The site on this rhodanese-like domain-containing protein, from an unclassified Marinobacter, posed a problem of mixed chemistry. Aromatic rings, prolines and methionines lay among charged side chains of both signs, so a binder had to cover greasy surface while leaving nearby charges with water or a suitable partner. The structures described here, and every gain, loss or tie, were estimated by computation and not measured.

Target sequence: MRLLLSVLLITFGLSFHASADEALSLTPQETYDLVQTQGDQMLFIDVRDPVEIMFIGFTDVADKNIPFMLADRSKFLSDKGRFAMHPNPDFTASVEQALKDKGLSKDALIVTMCRSGSTRGKPSADFLLERGFTNVKYIDHGFQGSSSKEGKKAGMRIVNGWQNDGLPWSMTLNPEKIYQP

The starting design, a helical minibinder of 74 residues, served as the initial lead: MSFSEMENLSPEDRARIKKYVAEHPEEFTPKELEALNAMLASEDLEEFFEKHPAYAMIVYVLLKKLFKDGRINQ

Backbone model:
Amino acid sequence: MRLLLSVLLITFGLSFHASADEALSLTPQETYDLVQTQGDQMLFIDVRDPVEIMFIGFTDVADKNIPFMLADRSKFLSDKGRFAMHPNPDFTASVEQALKDKGLSKDALIVTMCRSGSTRGKPSADFLLERGFTNVKYIDHGFQGSSSKEGKKAGMRIVNGWQNDGLPWSMTLNPEKIYQP
Amino acid sequence: MSFSEMENLSPEDRARIKKYVAEHPEEFTPKELEALNAMLASEDLEEFFEKHPAYAMIVYVLLKKLFKDGRINQ
């Protein structure tokens, strides 16, 4: 009996130590629920490249697509098997304009979503926090989550993320929201 | 300045940037200095920017402004 209580305390302590990274992130479901209840008081942006979105899908629950990085198909990275990605130099100004269009200040909740959460979601949130936006989070696992490692579907992105969690999305893009340079 | 040009800064341009930052540290926030110094310490800028997208954004915005305003190379 007393040994089980000690295990619970250790488990509780481990959760406490992990909370700092989790405090910056939201799940897809948490983000959906926030938009349903307080969407007018926050900004939800998709920070993927619009060509990426055209082939993968978009959610109209997001307010706008504001790319953090843009694909450069003129430069192929042979060692990585993909095209280069370059930062969008207008990212901050575009976020400021989107807040202004909603009547929000830099203190409003901003949630960023990329494909998997880690490569553009978290970095874009970190970047905005450094630029004086005071309440920024990213969506853990992003829009499409991660690849399955096992079975006949190995390599397919079917593990976690907005799309795999069954939240609203479509292949029909909204021209009012999709980034057009 | 394009991002491709920034990924391929000459040793001369890197030296000019290093000199400018050393002479005008008050023009940069601590995070901007951190990003610039990390970039200047890197031997492979393409790899550095790939691994550090937030630093890539910070450095790109700063260098575009500095080159546009003529504070470097004029």
């Amino acid at each position: 009996m007393r040994l089980l209580l000690s295990v619970l305390l250790i488990t509780f302590g481990l959760s406490f130590h992990a909370s700092a990274d989790e405090a910056l992130s939201l799940t897809p479901q948490e983000t959906y629920d926030l938009v349903q209840t307080q969407g007018d008081q926050m900004l939800f942006i998709d920070v993927r490249d619009p060509v990426e979105i055209m082939f993968i899908g978009f959610t109209d629950v997001a307010d706008k697509n504001i790319p953090f990085m843009l694909a450069d198909r003129s430069k192929f990275l042979s060692d990585k098997g993909r095209f280069a990605m370059h930062p969008n130099p207008d990212f901050t100004a575009s976020v400021e304009q989107a807040l202004k269009d909603k009547g929000l200040s830099k203190d409003a909740l901003i949630v960023t979503m990329c494909r998997s959460g880690s490569t553009r979601g978290k970095p874009s949130a970190d970047f905005l926090l450094e630029r004086g936006f005071t309440n920024v989070k990213y969506i853990d696992h992003g829009f499409q989550g991660s690849s399955s490692k096992e079975g006949k579907k190995a390599g397919m992105r079917i593990v976690n993320g907005w799309q795999n969690d069954g939240l609203p999305w479509s292949m029909t893009l909204n021209p009012e929201k999709i980034y057009q340079p | 300045m394009s991002f491709s040009e920034m990924e391929n800064l000459s040793p001369e341009d890197r030296a000019r940037i290093k000199k400018y930052v050393a002479e005008h540290p008050e023009e940069f926030t601590p995070k901007e200095l951190e990003a610039l110094n990390a970039m200047l310490a890197s031997e492979d800028l393409e790899e550095f920017f790939e691994k550090h997208p937030a630093y890539a954004m910070i450095v790109y915005v700063l260098l575009k402004k500095l080159f546009k305003d003529g504070r470097i190379n004029q």

Next to the current lead, the p.Arg14Lys design was predicted to bind the target about equally well. Binder position 14, in helix 2, made no lasting contact with the target as either arginine or lysine. The substitution kept the positive charge and was not retained.

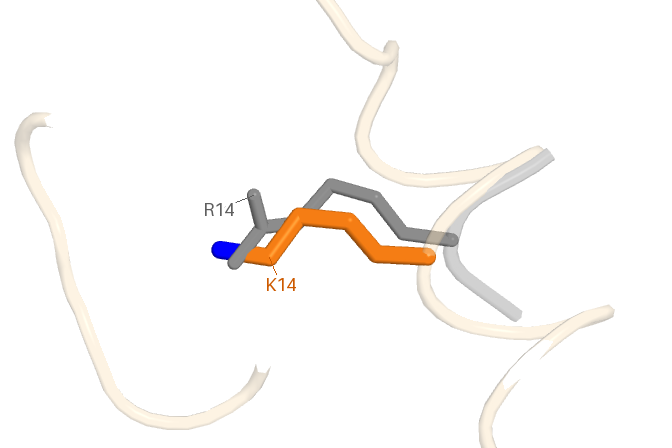
The p.Arg14Lys site, with no target residue near enough to draw; in the close-ups, old side chains are gray, new ones orange and target residues blue. The close-ups each come from a single predicted structure, whose polar contacts are dashed; the text goes by what most predictions agree on, which may be fewer bonds.

Swapping in p.Lys31Glu and p.Tyr60Phe gave a weaker predicted binder. In the lead, Lys31 of helix 3 had rested against target Glu130, and Tyr60 of helix 5 against target Pro87 and Pro89. The variant could not be placed reliably on the target. Bringing an acid next to Glu130 may have caused repulsion, but loss of the tyrosine hydroxyl could also have mattered.

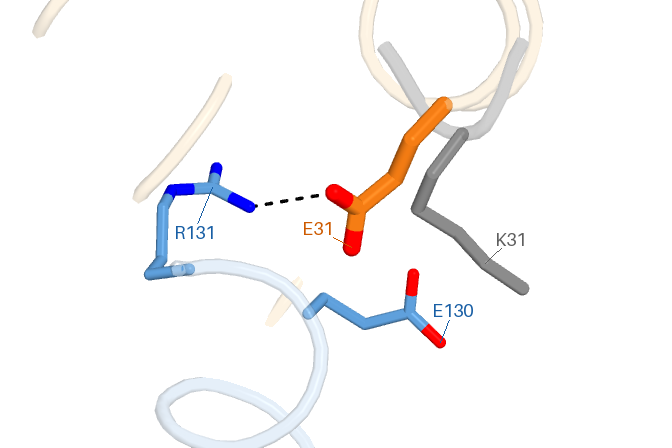
The p.Lys31Glu substitution with target Glu130 and Arg131.

The computed effect of p.Val21Ile on binding was roughly neutral. Neither valine nor the slightly larger isoleucine at this helix 2 position engaged the target consistently, and the starting design remained the lead.

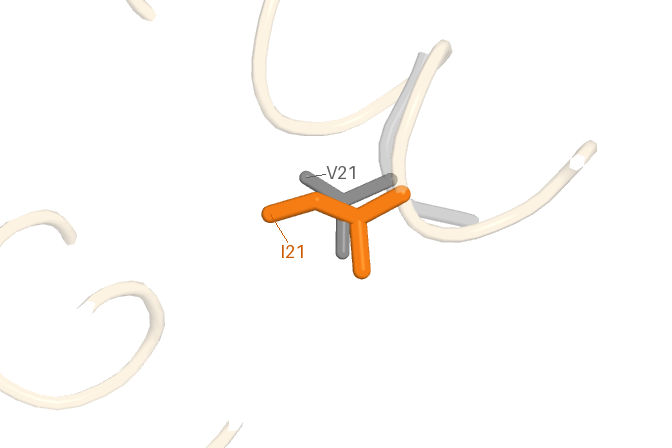
The p.Val21Ile site, with no target residue within drawing range.

A design with p.Glu7His, p.Glu50Thr and p.Ala54Tyr was expected to bind about as well as the current lead. In helix 1, His7 hydrogen-bonded to target Lys75 where the glutamate had formed a salt bridge. In helix 4, Glu50 had leaned on target Lys80 and paired with Arg82, whereas Thr50 lay against Arg82 and Met85 and hydrogen-bonded to the Met85 backbone. In helix 5, Tyr54 covered target Pro123, Asp126 and Phe127, a patch the alanine had only grazed. Added packing may have offset the lost charge pairs. None of these substitutions was kept.

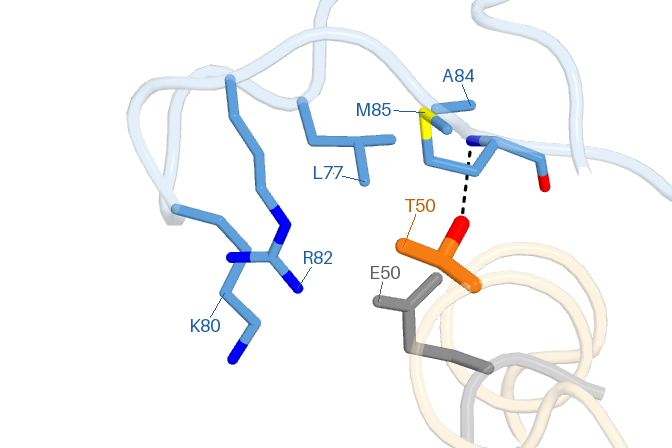
The p.Glu50Thr substitution with target Leu77, Lys80, Arg82, Ala84 and Met85.

With p.Pro53Leu and p.Ile58Glu, the binder ended up weaker in the prediction. Both positions belonged to helix 5, where Pro53 had met target Pro123 and Ile58 had met target Phe127. No dependable bound arrangement emerged. A carboxylate is a poor partner for a phenyl face, and replacing proline frees the backbone, so either substitution could have been responsible.

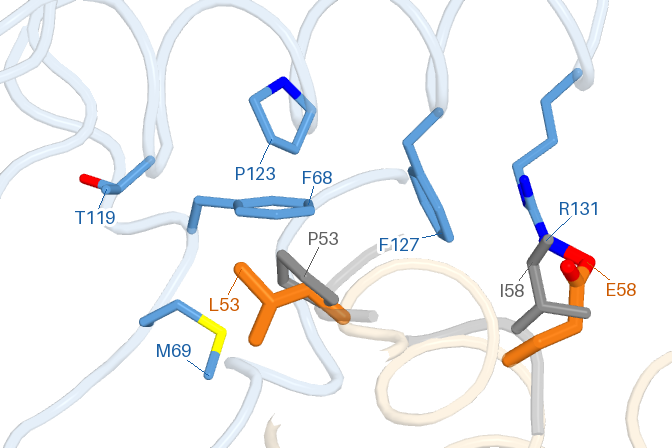
The p.Pro53Leu and p.Ile58Glu substitutions with target Phe68, Met69, Pro123, Phe127 and Arg131.

The pair p.Glu50Gln and p.Asp69Glu had a favorable predicted effect on binding. Gln50 gave up the glutamate's salt bridge and its contact with target Lys80, but it hydrogen-bonded to target Arg82 and the Met85 backbone and nestled against Leu77 and Ala84. Binder Pro53 also reached target Met69. An amide can donate as well as accept hydrogen bonds, which may have suited this partly nonpolar spot. Binder position 69, in helix 5, stayed clear of the target, making Gln50 the likelier contributor, though it was not tested alone. This design became the current lead.

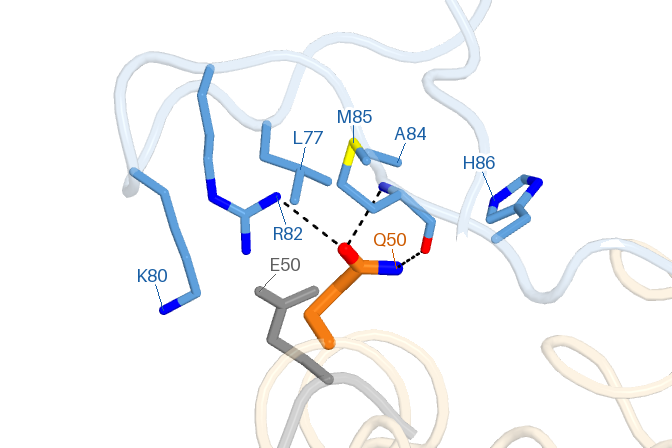
The p.Glu50Gln substitution with target Leu77, Lys80, Arg82, Ala84, Met85 and His86.

Compared with that lead, a design carrying p.Gln50Tyr, p.Ile58Tyr and p.Val61Thr was modelled as binding about equally well. Tyr50 lay against target Arg82 and Met85 without the glutamine's hydrogen bonds. Tyr58 extended the isoleucine's contact with target Phe127 to Glu130 and Arg131, while Thr61 lost the valine's hold on Phe127. Elsewhere, binder Asp44 gained a salt bridge to target Lys80, and binder Glu46 lost its own to target Lys75. The gains and losses seemed to cancel, and the lead stood.

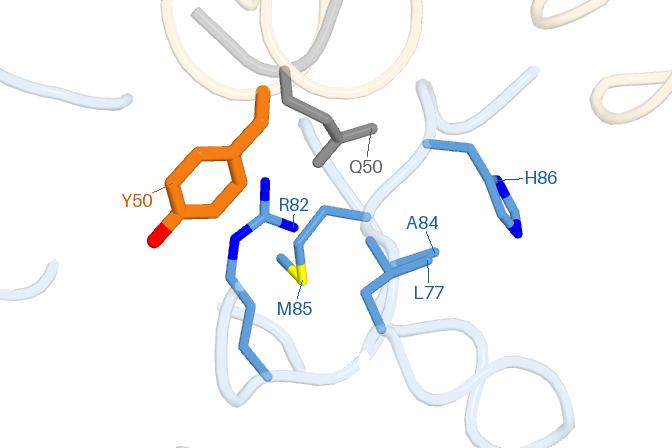
The p.Gln50Tyr substitution with target Leu77, Arg82, Ala84, Met85 and His86.

Introducing p.Ala54Asn alone left the binder weaker by prediction. Ala54 had sat against target Pro123, and with asparagine the complex had no trustworthy pose. A short polar side chain here probably had to shed water without finding hydrogen-bond partners in return.

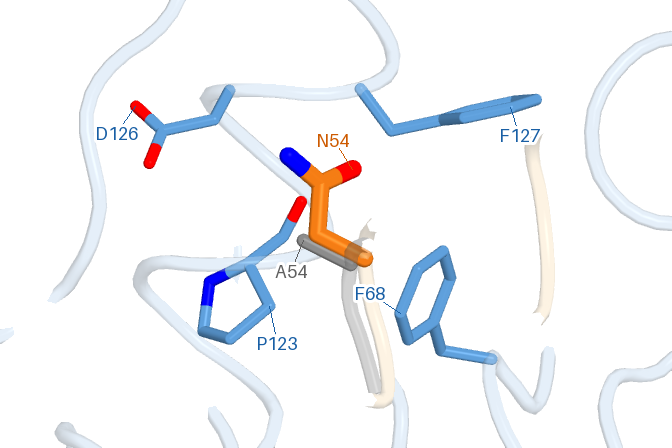
The p.Ala54Asn substitution with target Phe68, Pro123, Asp126 and Phe127.

At the same position, the computed effect of p.Ala54Leu was strongly favorable for binding. Leucine kept the contact with target Pro123 and added Asp126 and Phe127, apparently filling space that alanine had left open without burying a polar group. Tyrosine had reached the same residues earlier, but the accompanying substitutions had obscured its effect. The predicted gain came even though binder Glu32, in helix 3, now lay near the like-charged target Glu130. Leu54 was carried forward in the new lead.

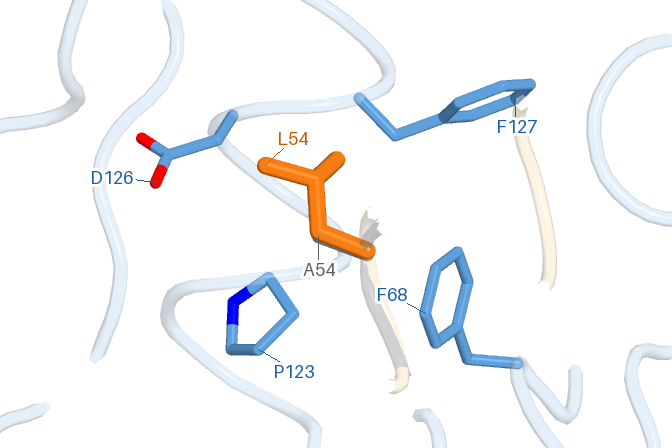
The p.Ala54Leu substitution with target Phe68, Pro123, Asp126 and Phe127.

Against the current lead, the design with p.Glu32Asn, p.Gln50Asn and p.Pro53Leu was predicted to bind far more weakly. Its position on the target was too uncertain to assign contacts. Asn32 removed the like charge near target Glu130, but also the charge that had paired with Arg131. Asn50 may have been too short to bridge target Arg82 and the Met85 backbone, and Leu53 displaced the proline that had touched target Met69 and Pro123. Their separate costs remained unknown.

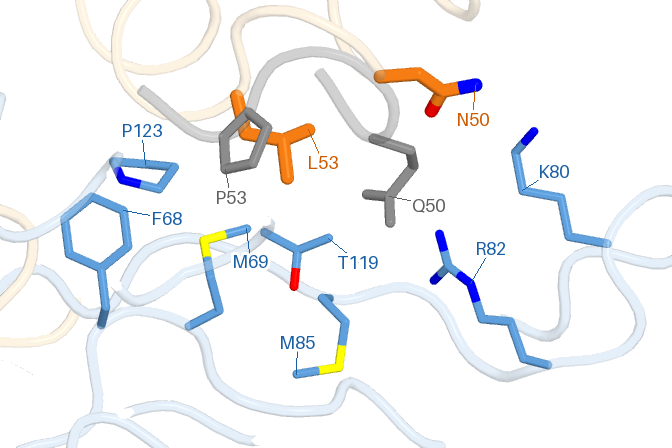
The p.Gln50Asn and p.Pro53Leu substitutions, laid onto the earlier design's pose, with target Phe68, Met69, Arg82, Met85 and Pro123.

Swapping in p.Glu7Asp produced a weaker predicted binder. Asp7 still formed the salt bridge to target Lys75, so the local contact did not explain the decline. Farther away, binder Thr29 lost a hydrogen bond to target Glu130 and binder Glu32 lost its pairing with target Arg131, while binder Asp44 approached both target Lys80 and the like-charged Asp79. The shorter side chain may have kept its partner by shifting the whole binder.

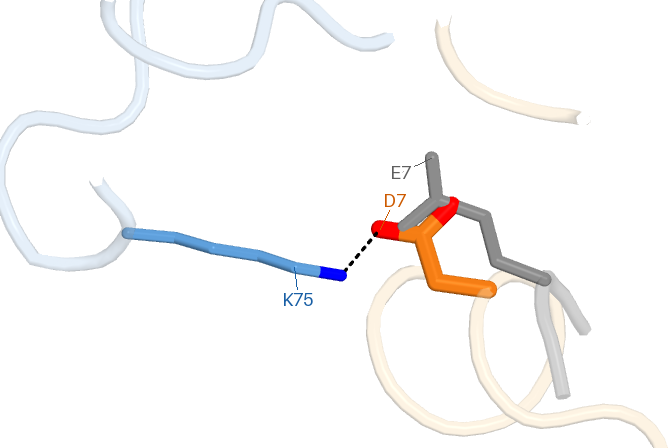
The p.Glu7Asp substitution with target Lys75.

Together, p.Pro53Ile, p.Leu54His and p.Lys64Leu were computed to be strongly unfavorable for binding. The design had no well-defined placement. All were in helix 5, where Lys64 had only brushed target Pro89, but Pro53 and Leu54 had covered target Met69, Pro123, Asp126 and Phe127. A polar imidazole at 54 may have met the same difficulty as asparagine, although the loss of proline was an equally plausible cause.

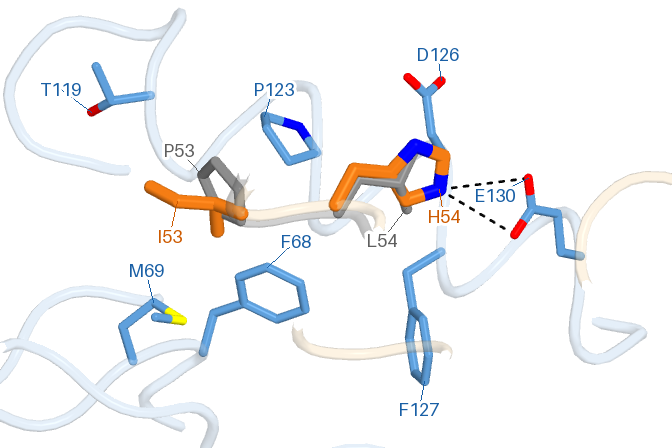
The p.Pro53Ile and p.Leu54His substitutions with target Phe68, Met69, Pro123, Asp126 and Phe127.

Next to the current lead, the design with p.Gln50Glu, p.Pro53Gly and p.Lys68Ile bound much more weakly in the model. Glu50 regained the salt bridge to target Arg82 and stayed against Leu77, but lost Ala84 and the Met85 backbone hydrogen bond. Gly53 only skimmed target Phe68 and Pro123, where proline had pressed on Met69 and Pro123. Binder position 68 had no persistent contact before or after. Reduced packing and a more flexible helix 5 may have compounded the return to glutamate.

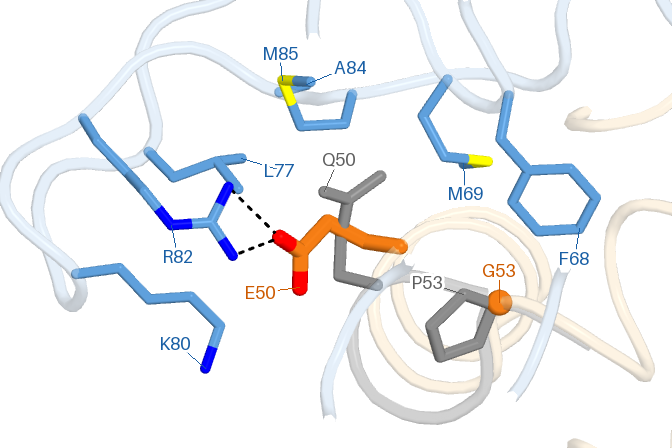
The p.Gln50Glu and p.Pro53Gly substitutions with target Phe68, Met69, Leu77, Arg82, Ala84 and Met85.

With p.Glu46Ser, the binder was expected to behave much like the current lead. This helix 4 position traded a salt bridge to target Lys75 for a hydrogen bond to the same lysine. A neutral polar partner seemed sufficient, perhaps because binder Glu7 also paired with Lys75. The lead kept Glu46.

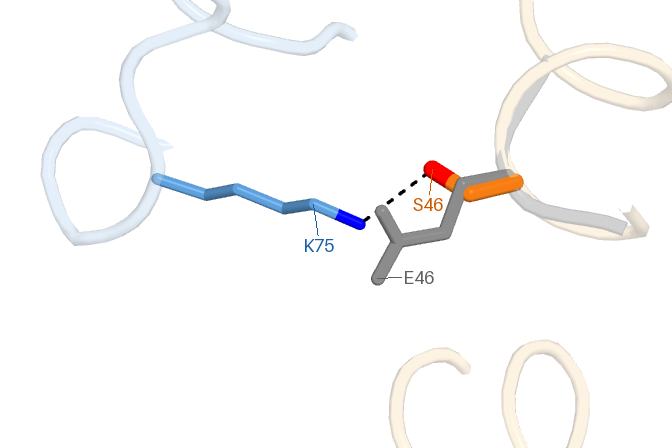
The p.Glu46Ser substitution with target Lys75.

The predicted effect of p.Ala56Phe, p.Ile58Leu and p.Leu62Ile, all in helix 5, was favorable for binding. Ala56 had hardly reached target Pro87, whereas Phe56 spread across Met69, His86 and Pro87. Leu58 kept the contact with target Phe127 and added Glu130, and position 62 remained off the interface. Binder Val61 settled against Phe127, while binder Pro53 and Met57 let go of target Pro123 and Asn88, respectively. Burial of the new ring offered a plausible explanation, but no substitution was isolated. All three passed into the new lead.

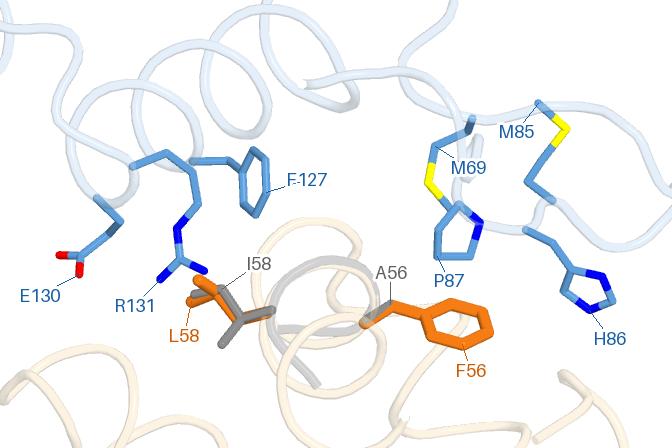
The p.Ala56Phe and p.Ile58Leu substitutions with target Met69, His86, Pro87, Phe127 and Glu130.

Tried on this lead, p.Arg14Lys was predicted to bind about equally well. Position 14 again had no stable contact with the target in either form, and arginine stayed.

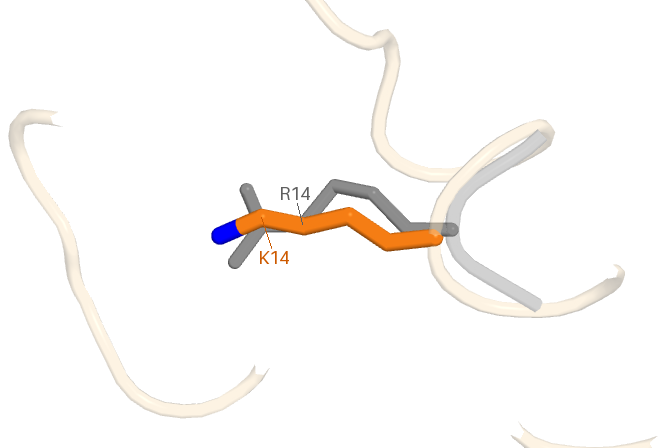
The p.Arg14Lys site, again with no target residue close enough to show.

The best design overall carried p.Glu50Gln, p.Ala54Leu, p.Ala56Phe, p.Ile58Leu, p.Leu62Ile and p.Asp69Glu. It was predicted to bind far better than the starting design, with a confidently modelled interface.

Final sequence: MSFSEMENLSPEDRARIKKYVAEHPEEFTPKELEALNAMLASEDLEEFFQKHPLYFMLVYVILKKLFKEGRINQ

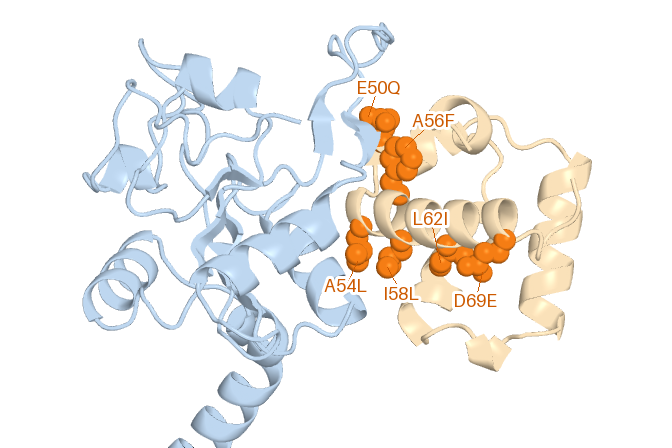
The whole final complex, with the target pale blue, the binder pale orange and the side chains that differ from the start as orange spheres.

The predictions favored a largely nonpolar helix 5 at the center of the interface. The clearest preference was for leucine at binder position 54, against target Pro123, Asp126 and Phe127. Beside it, the favored design placed Phe56 over target Met69, His86 and Pro87, and Met57 against target Phe68, Pro87, Phe91 and Phe127. Binder Leu58 and Val61 added cover on Phe127, and binder Phe3 and Tyr60 on Pro87. Every design that replaced binder Pro53 fared worse, though each carried other substitutions too.

Around this core, the predictions favored polar side chains of suitable reach. These were glutamine at binder position 50 for target Arg82 and the Met85 backbone, glutamate rather than aspartate at 7 for target Lys75, and either glutamate or serine at 46. Binder Thr29, Lys31 and Glu32 attended to target Glu130 and Arg131. Conservative substitutions in helix 2 offered no predicted gain. The changes to avoid were asparagine at 54 and aspartate at 7 and, on the weaker evidence of combined substitutions, histidine at 54, asparagine at 50, an acid at 31 or 58, and loss of the proline at 53.